# Reshaping a minibinder for a vacuolar ATPase F subunit

The target is the vacuolar H+-transporting two-sector ATPase F subunit from Methanomicrobiales, or possibly one domain of it: MKVVLLGPQRMVMGFLLGGIHEGYVCEDTEESKKRLEECLVEPDIGIILISQSVADLIPDRVYAARTSPRMIPVVSVIPDEMRRPDTCGV

The starting design is a helical minibinder of 92 residues: SSFVKEAIKMILDNLKNNKPKKKEIIKEFFGDDDIDEETVEEIVELIIELKEEIFEEYMEMADEEEDPIEFIIKLLKENAGVADKVVEEYNN

Folding the sequences together gives this model.
């Protein structure tokens, strides 16, 4: 069973040092959609963590994944905070 | 739950067993190849050692937590904070 993160580069790097199995840097809507769909069909992935910034790009896909009747993978949204997150409040 | 404890164990195993990948990530944090290999090795060992202590605390508390995913997220945030502390120590 693998734990993966979709997020900004700094967060992905820090979580990889923290022991997660895979991390995908996602910077735009299309990349974020593609990576999430790939993770959802991967049989080895049990937990998908998504940074708030990535989730904001694809909120409908995250909602669908989180409300899926399947219990695995577990999809959870987490704040962008490995260091000082660069939030400017859009 | 047993799912949460399994996830924590898999994270710990990956942390302990994948030193070459961690060295590569640490070199990327510093943004160059000028950091010597001995220093990179020290940083990797310190991160592993500090995170083992954190894992033991979290494994003892795992039965008390009602929200298993929040528990895993809290652990991962603490692990990321350890990496940040190590980087700051090197810069001093």
């Amino acid at each position: 069973m693998k734990v993966v993160l979709l997020g900004p580069q700094r967060m992905v790097m820090g979580f990889l040092l923290g022991g997660i199995h895979e991390g995908y840097v996602c910077e735009d809507t299309e990349e974020s959609k593609k990576r999430l769909e790939e993770c959802l069909v991967e049989p080895d992935i049990g937990i998908i963590l998504i940074s708030q910034s990535v989730a904001d790009l694809i909120p409908d896909r995250v909602y669908a994944a989180r409300t899926s009747p399947r219990m695995i993978p577990v999809v959870s949204v987490i704040p962008d905070e490995m260091r000082r997150p660069d939030t400017c409040g859009v | 739950s047993s799912f949460v404890k399994e996830a924590i164990k898999m994270i710990l195993d990956n942390l302990k067993n994948n030193k070459p990948k961690k060295k590569e990530i640490i070199k990327e944090f510093f943004g160059d190849d000028d950091i010597d290999e001995e220093t990179v090795e020290e940083i990797v060992e310190l991160i592993i050692e500090l995170k083992e202590e954190i894992f033991e605390e979290y494994m003892e508390m795992a039965d008390e937590e009602e929200d298993p995913i929040e528990f895993i997220i809290k652990l991962l945030k603490e692990n990321a904070g350890v990496a940040d502390k190590v980087v700051e120590e090197y810069n001093n």

The site centres on a largely nonpolar stretch of target helix, Met13 to Gly18, and the following loop, Gly19 to His21. Target strand residues Val3, Ile47, Leu49, Val74 and Ile78 extend the hydrophobic surface.

All structures and changes in binding here are computed predictions, not measurements. Each step mutates the incumbent, the best design so far. Residues belong to the binder unless marked as the target's.

## 1. What do Glu6→Ala and Ile25→Val do?

Predicted binding is essentially unchanged, and the starting design stays. Ala6 gives up the glutamate's contact with target Met1, while Val25 keeps target Leu16 and Leu17 and adds Met13. Both smaller side chains appear to be tolerated.

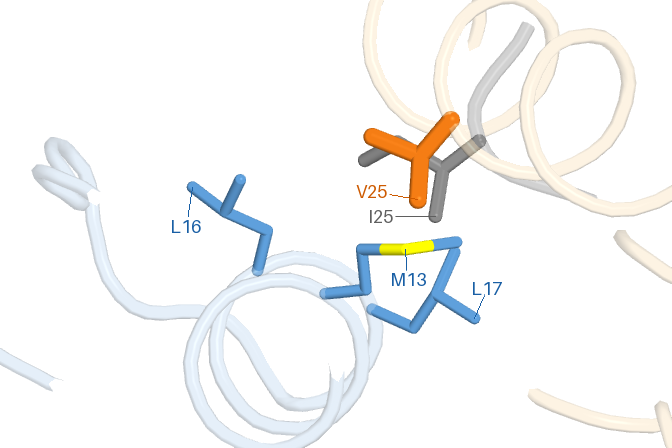
Ile25→Val, with the old side chain gray, the new one orange and target Met13, Leu16 and Leu17 blue. These views use one predicted model apiece and draw its polar contacts as dashes; only those that persist from model to model count as bonds in the text.

## 2. How does the design fare with Leu15→Phe and Lys21→Gln?

The pair is predicted to be neutral and is not kept. Phe15 rests against target Gly19, which leucine only grazes. Gln21 loses the lysine's hydrogen bond to the backbone of target His21, and Lys51 slips off target Gly18. Gains and losses may cancel.

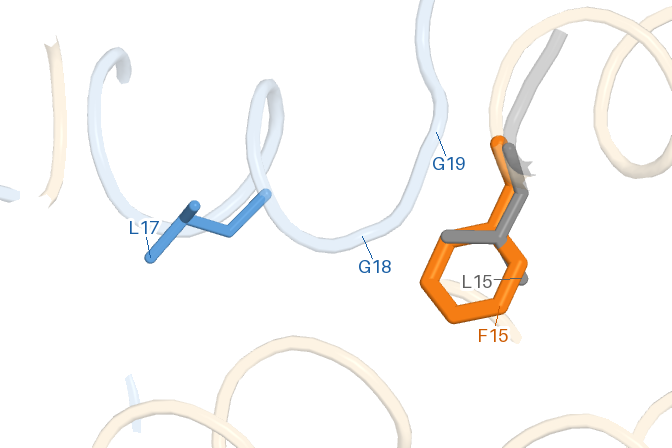
Leu15→Phe beside target Leu17, Gly18 and Gly19.

## 3. What follows from Ile25→Phe, Leu76→Tyr and Ala80→Ser?

The variant is far less likely to bind, by the model, and is dropped. In the incumbent, Ile25 meets target Leu16 and Leu17, Leu76 meets target Phe15 and Ile20, and Ala80 fits against target Gly14, Phe15 and Met82. The variant cannot be placed reliably. Added bulk or polarity may spoil this close fit, but no single mutation can be blamed.

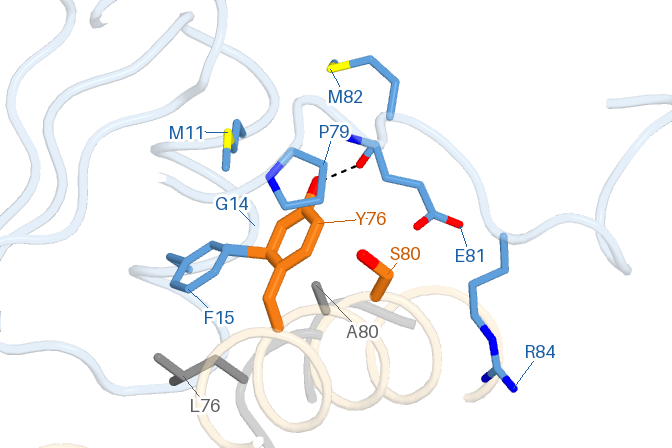
Leu76→Tyr and Ala80→Ser with target residues including Gly14, Phe15 and Met82.

## 4. What happens with Asn14→Arg and Phe29→Tyr?

Predicted binding is about the same, so the incumbent stands. Arg14 hydrogen-bonds to the target backbone at Ile20 and His21, where asparagine uses Gly19 and Ile20. Tyr29 keeps target Met13, adds packing against Arg10 and Leu17, and bonds to the backbone of target Arg10 and Gly14. Losses may offset this: Lys21 releases target His21, and Lys51 leaves target Gly18.

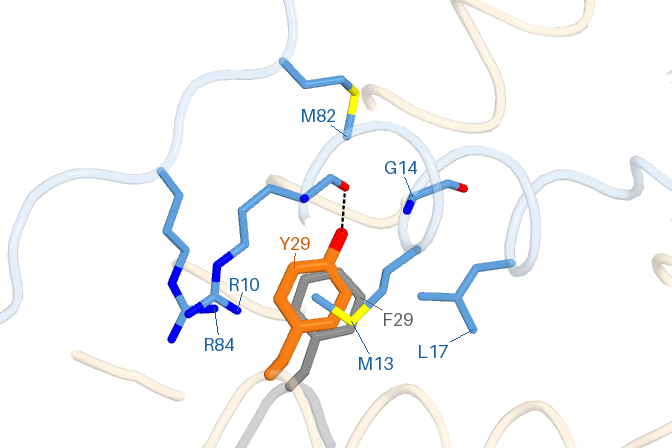
Phe29→Tyr near target Arg10, Met13, Gly14 and Leu17.

## 5. Where do Ile72→Thr and Ala80→Gln lead?

The variant underperforms in silico and is set aside. Both positions lie on binder helix 4, where Ile72 only brushes target Ile47 but Ala80 sits against the target helix. With no dependable pose for the variant, crowding by the longer, polar Gln80 is only a plausible explanation.

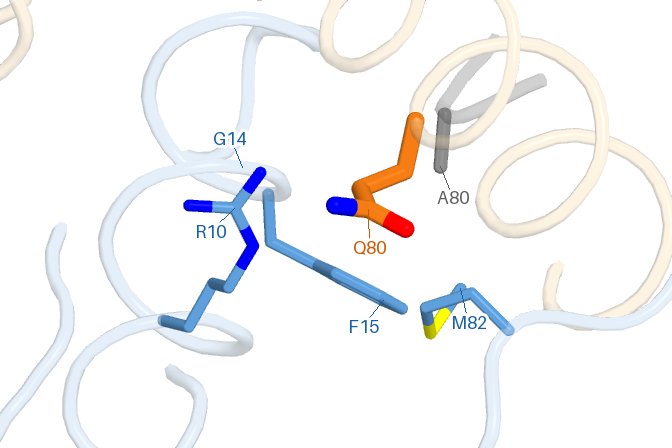
Ala80→Gln with target Arg10, Gly14, Phe15 and Met82.

## 6. What is the effect of Lys21→Arg and Asp84→Leu?

Predicted binding is greatly improved, and this becomes the incumbent. Asp84 has no lasting target contact, whereas Leu84 lies against target Arg10, Gly14 and Met82. Arg21 loses the lysine's bond to target His21 and merely skims Leu16, while Ile11 leaves target Val3. The added nonpolar packing on helix 4 is the likelier cause, although the mutations are not tested apart.

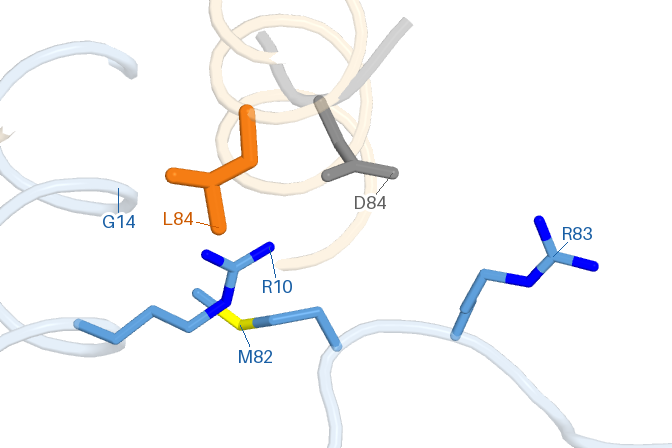
Asp84→Leu beside target Arg10, Gly14 and Met82.

## 7. What comes of Ile47→Gln, Lys51→Tyr and Ile69→Val?

The set is predicted to be neutral and is not adopted. Position 47 still just reaches target Leu17. Tyr51 reproduces the lysine's backbone bond to target Leu17 and its contact with Gly18, while Val69 keeps target Val74 but loses target Ile47. New contacts from Leu15 and Lys22 bring no net gain.

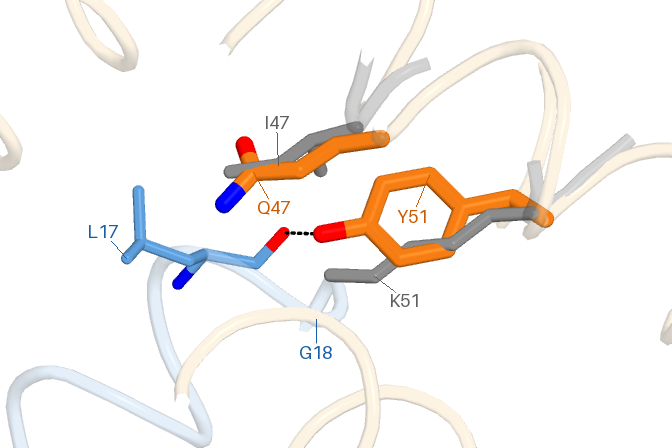
Lys51→Tyr and Ile47→Gln near target Leu17 and Gly18.

## 8. How do Glu38→Lys and Lys77→Tyr play out?

The variant performs about as well in silico as the incumbent, which stays. Position 38 remains off the interface. Tyr77 replaces the lysine's glancing contacts with packing against target Met11, Phe15, Ile78 and Pro79, plus a bond to that proline's backbone. The contacts do not explain why this yields nothing.

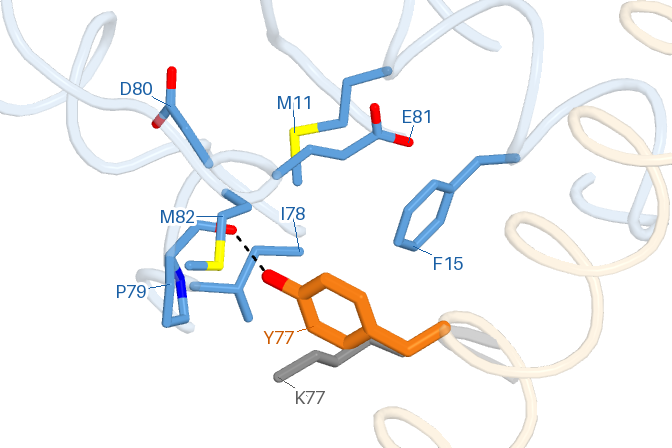
Lys77→Tyr among target Met11, Phe15, Ile78 and Pro79.

## 9. What about Met10→Val and Leu76→Tyr?

Predicted binding is reduced, and neither is kept. Position 10 makes only faint contact either way. Tyr76 retains the leucine's partners, target Phe15 and Ile20, and adds target Val3 and Gly19, but Ile11 loses its hold on that glycine. As in step 3, a large ring with a hydroxyl may suit this nonpolar spot poorly.

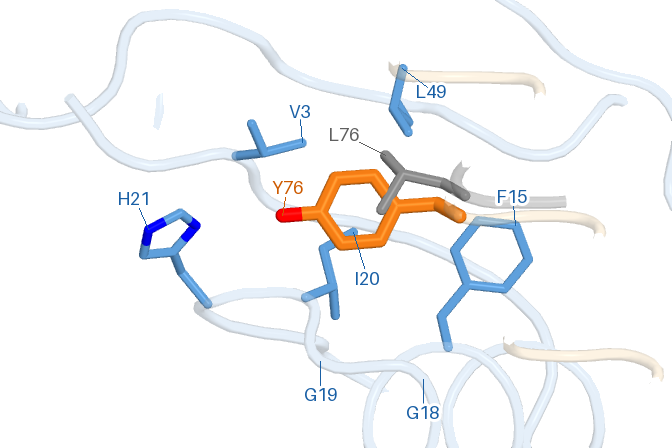
Leu76→Tyr with target Val3, Phe15, Gly19 and Ile20.

## 10. How does the model respond to Met10→Glu and Leu84→Glu?

The pair is predicted to be deleterious, and the incumbent holds. Glu10 turns a faint contact with target Met1 into packing and a backbone bond. Glu84 forms a salt bridge with target Arg10 but gives up the leucine's packing against target Arg10, Gly14 and Met82. Together with step 6, this suggests that position 84 prefers a hydrophobic side chain to an acidic one, though Glu10 and shifts elsewhere may contribute.

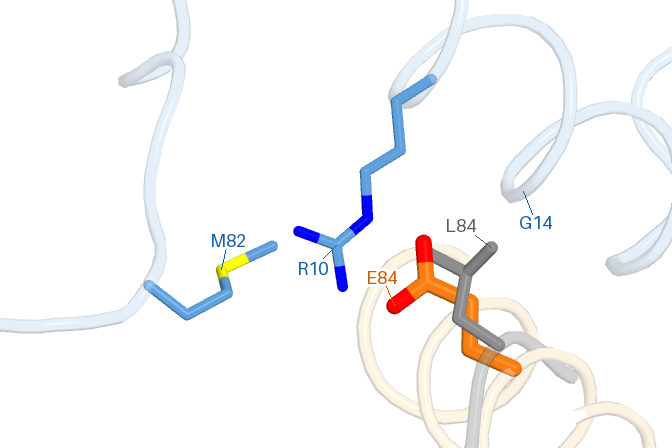
Leu84→Glu beside target Arg10, Gly14 and Met82.

## 11. What do Leu15→Gln, Lys22→Asn and Glu78→Lys bring?

The modelled interface improves, and all three are carried forward. Their own contacts hardly change: position 15 still grazes the target, 22 still meets target Leu17, and 78 has no steady partner. Arg21, however, now hydrogen-bonds to the backbone of target Leu16, Ile20 and His21. The mutations may act indirectly, letting its guanidinium group reach carbonyls around the end of the target helix.

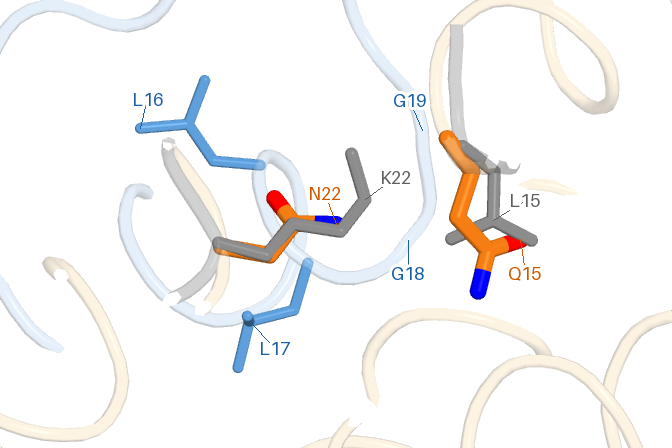
Lys22→Asn and Leu15→Gln near target Leu16 through Gly19.

## 12. What results from Glu53→Pro and Lys74→Asp?

The variant outperforms the incumbent in silico and replaces it. Neither position 53 in helix 3 nor position 74 in helix 4 holds a target contact before or after, so the contacts offer no explanation. An effect on the binder's own shape or charge is possible.

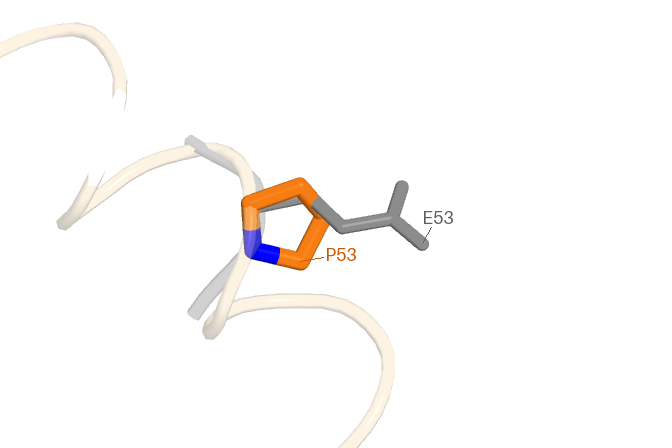
Glu53→Pro, with no target residue near enough to draw.

## 13. How do Phe55→Tyr and Ala83→Ser fare?

The design is less likely to bind, by the model, and is discarded. Each mutation adds a hydroxyl without gaining a hydrogen bond to the target. Position 55 still brushes target Gly18 and position 83 still meets target Leu17, while Lys51 loses its packing against target Gly18. Unpaired polar groups beside this nonpolar patch may be the cost.

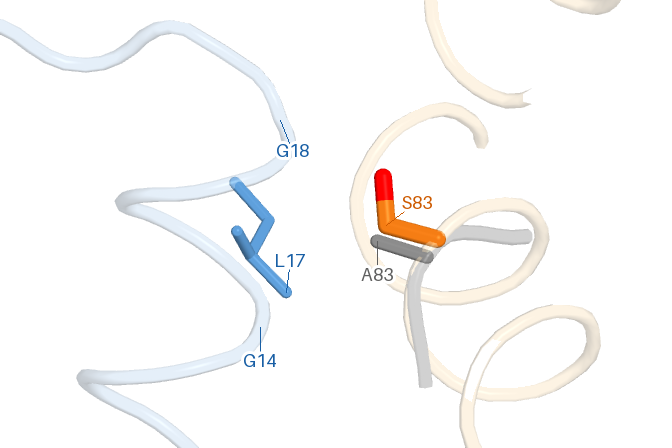
Ala83→Ser beside target Gly14, Leu17 and Gly18.

## 14. What happens with Phe3→Val, Arg21→Ser and Ala83→Ser?

Predicted binding is sharply reduced, so the incumbent remains. There, Phe3 touches target Met1, Ala83 touches target Leu17, and Arg21 bonds to the target backbone. The variant has no trustworthy pose. Serine is probably too short to replace the arginine's bonds, but the other mutations may share the blame.

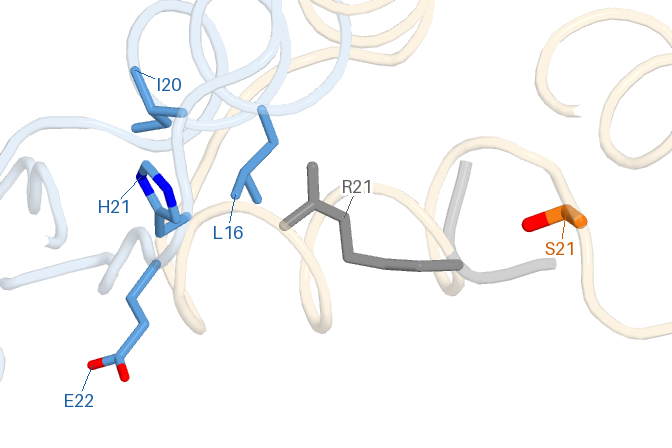
Arg21→Ser, laid onto the earlier design's pose, with target Leu16, Ile20, His21 and Glu22.

## 15. What is the outcome of Arg21→Phe and Ala80→Ile?

The pair is predicted to be strongly deleterious and is rejected. No reliable placement emerges, so any reason is inferred from the incumbent. A phenyl ring cannot donate the hydrogen bonds that Arg21 does, and branched Ile80 probably overfills the space where alanine meets target Gly14 and Phe15.

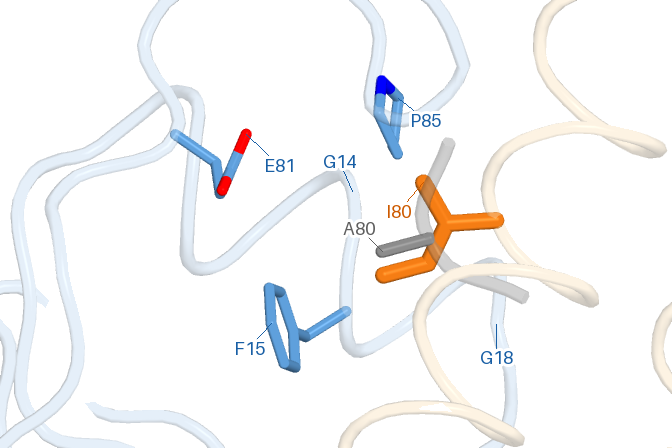
Ala80→Ile near target Gly14, Phe15 and Gly18.

## 16. Where do Asn22→Glu and Asn79→Ser take the design?

The modelled interface deteriorates, and neither is retained. Glu22 still meets target Leu17, and Ser79 preserves the asparagine's packing and backbone bond with target Gly18. Elsewhere, Arg21 stops packing against target Leu16 and Leu84 leaves target Arg10, which may reflect a small shift in how the binder sits.

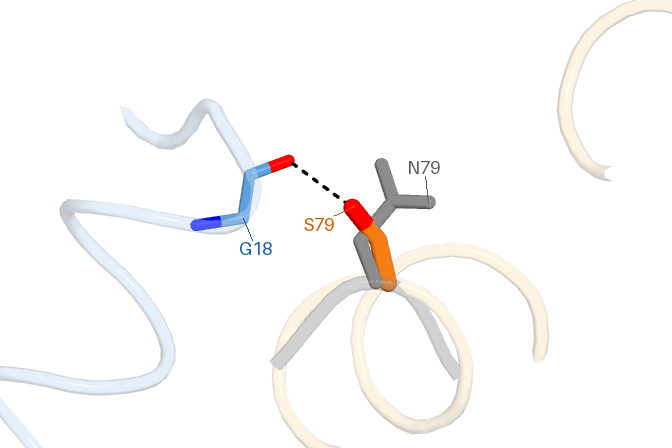
Asn79→Ser beside target Gly18.

## 17. What do Lys51→Thr and Lys77→Tyr do together?

The pair is predicted to be beneficial and gives a new incumbent. Thr51 abandons the lysine's contacts with target Leu17 and Gly18, while Gln15 now bonds to the backbone of target Leu17 and rests against Gly19. Ile11 regains target Val3. Where Lys77 only skims the surface, Tyr77 lies against target Met11, Phe15, Ile78 and Met82 and bonds to the backbone of target Pro79.

The same tyrosine is part of a neutral pair in step 8, so any benefit from it may depend on Thr51 or on the mutations adopted in between.

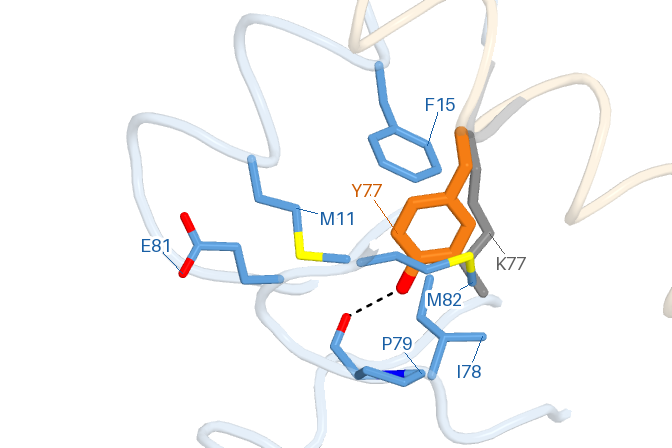
Lys77→Tyr among target Met11, Phe15, Ile78, Pro79 and Met82.

## 18. What follows from Phe3→Val and Ile11→Thr?

The variant underperforms in silico and is not kept. Val3 loses the phenylalanine's contact with target Met1, and Thr11 keeps target Gly19 but loses target Val3. Both mutations remove nonpolar surface from helix 1, which probably loosens this edge of the interface.

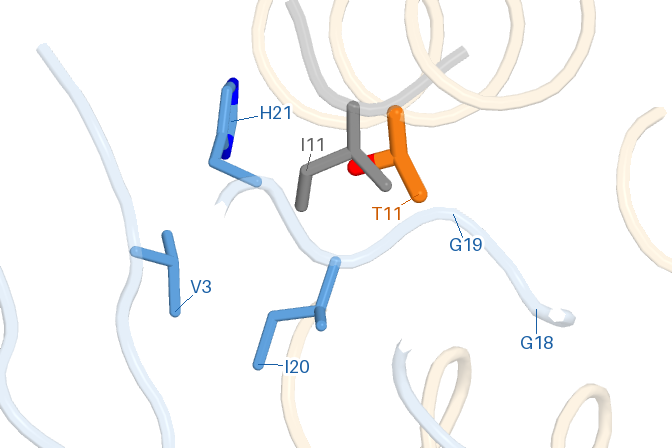
Ile11→Thr near target Val3, Gly19 and Ile20.

## Which design comes out ahead?

The design from step 17 is the best, and is far more likely to bind than the start, by the model. It carries Leu15→Gln, Lys21→Arg, Lys22→Asn, Lys51→Thr, Glu53→Pro, Lys74→Asp, Lys77→Tyr, Glu78→Lys and Asp84→Leu, and its interface is predicted with confidence.

Its sequence is: SSFVKEAIKMILDNQKNNKPRNKEIIKEFFGDDDIDEETVEEIVELIIELTEPIFEEYMEMADEEEDPIEFIIDLLYKNAGVALKVVEEYNN

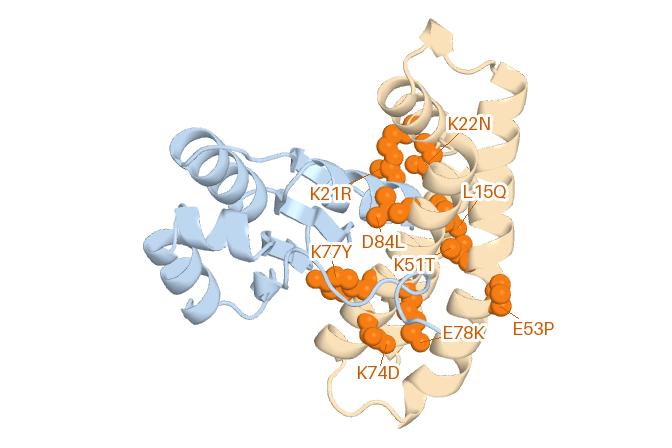
The whole final complex, with the target pale blue, the binder pale orange and side chains that differ from the start as orange spheres.

## What does this target want from a binder?

The predictions favor a largely nonpolar face on binder helix 4. Ile69, Ile72 and Ile73 cover the target's strands, Leu76 meets target Phe15 and Ile20, and Leu84 lies against target Arg10 and Gly14. Small alanines at 80 and 83 appear to let the two helices sit close. Tyrosine at 77 offers both packing and a backbone bond, though its predicted value seems to depend on context.

Around the end of the target helix, the predictions favor side chains that donate hydrogen bonds to the backbone, notably Arg21, alongside Asn14, Gln15 and Asn79. Hydrophobic residues flank them: Ile25, Ile26 and Phe29 cover target Met13, Leu16 and Leu17, while Phe3 and Ile11 reach target Met1 and Val3.

The predictions disfavor variants with anything larger than alanine at 80, serine at 83, tyrosine at 76, an acid at 84, serine or phenylalanine at 21, or smaller residues at both 3 and 11. Each of these comes with other mutations, so the firmest cautions are those that recur, above all to keep position 80 small.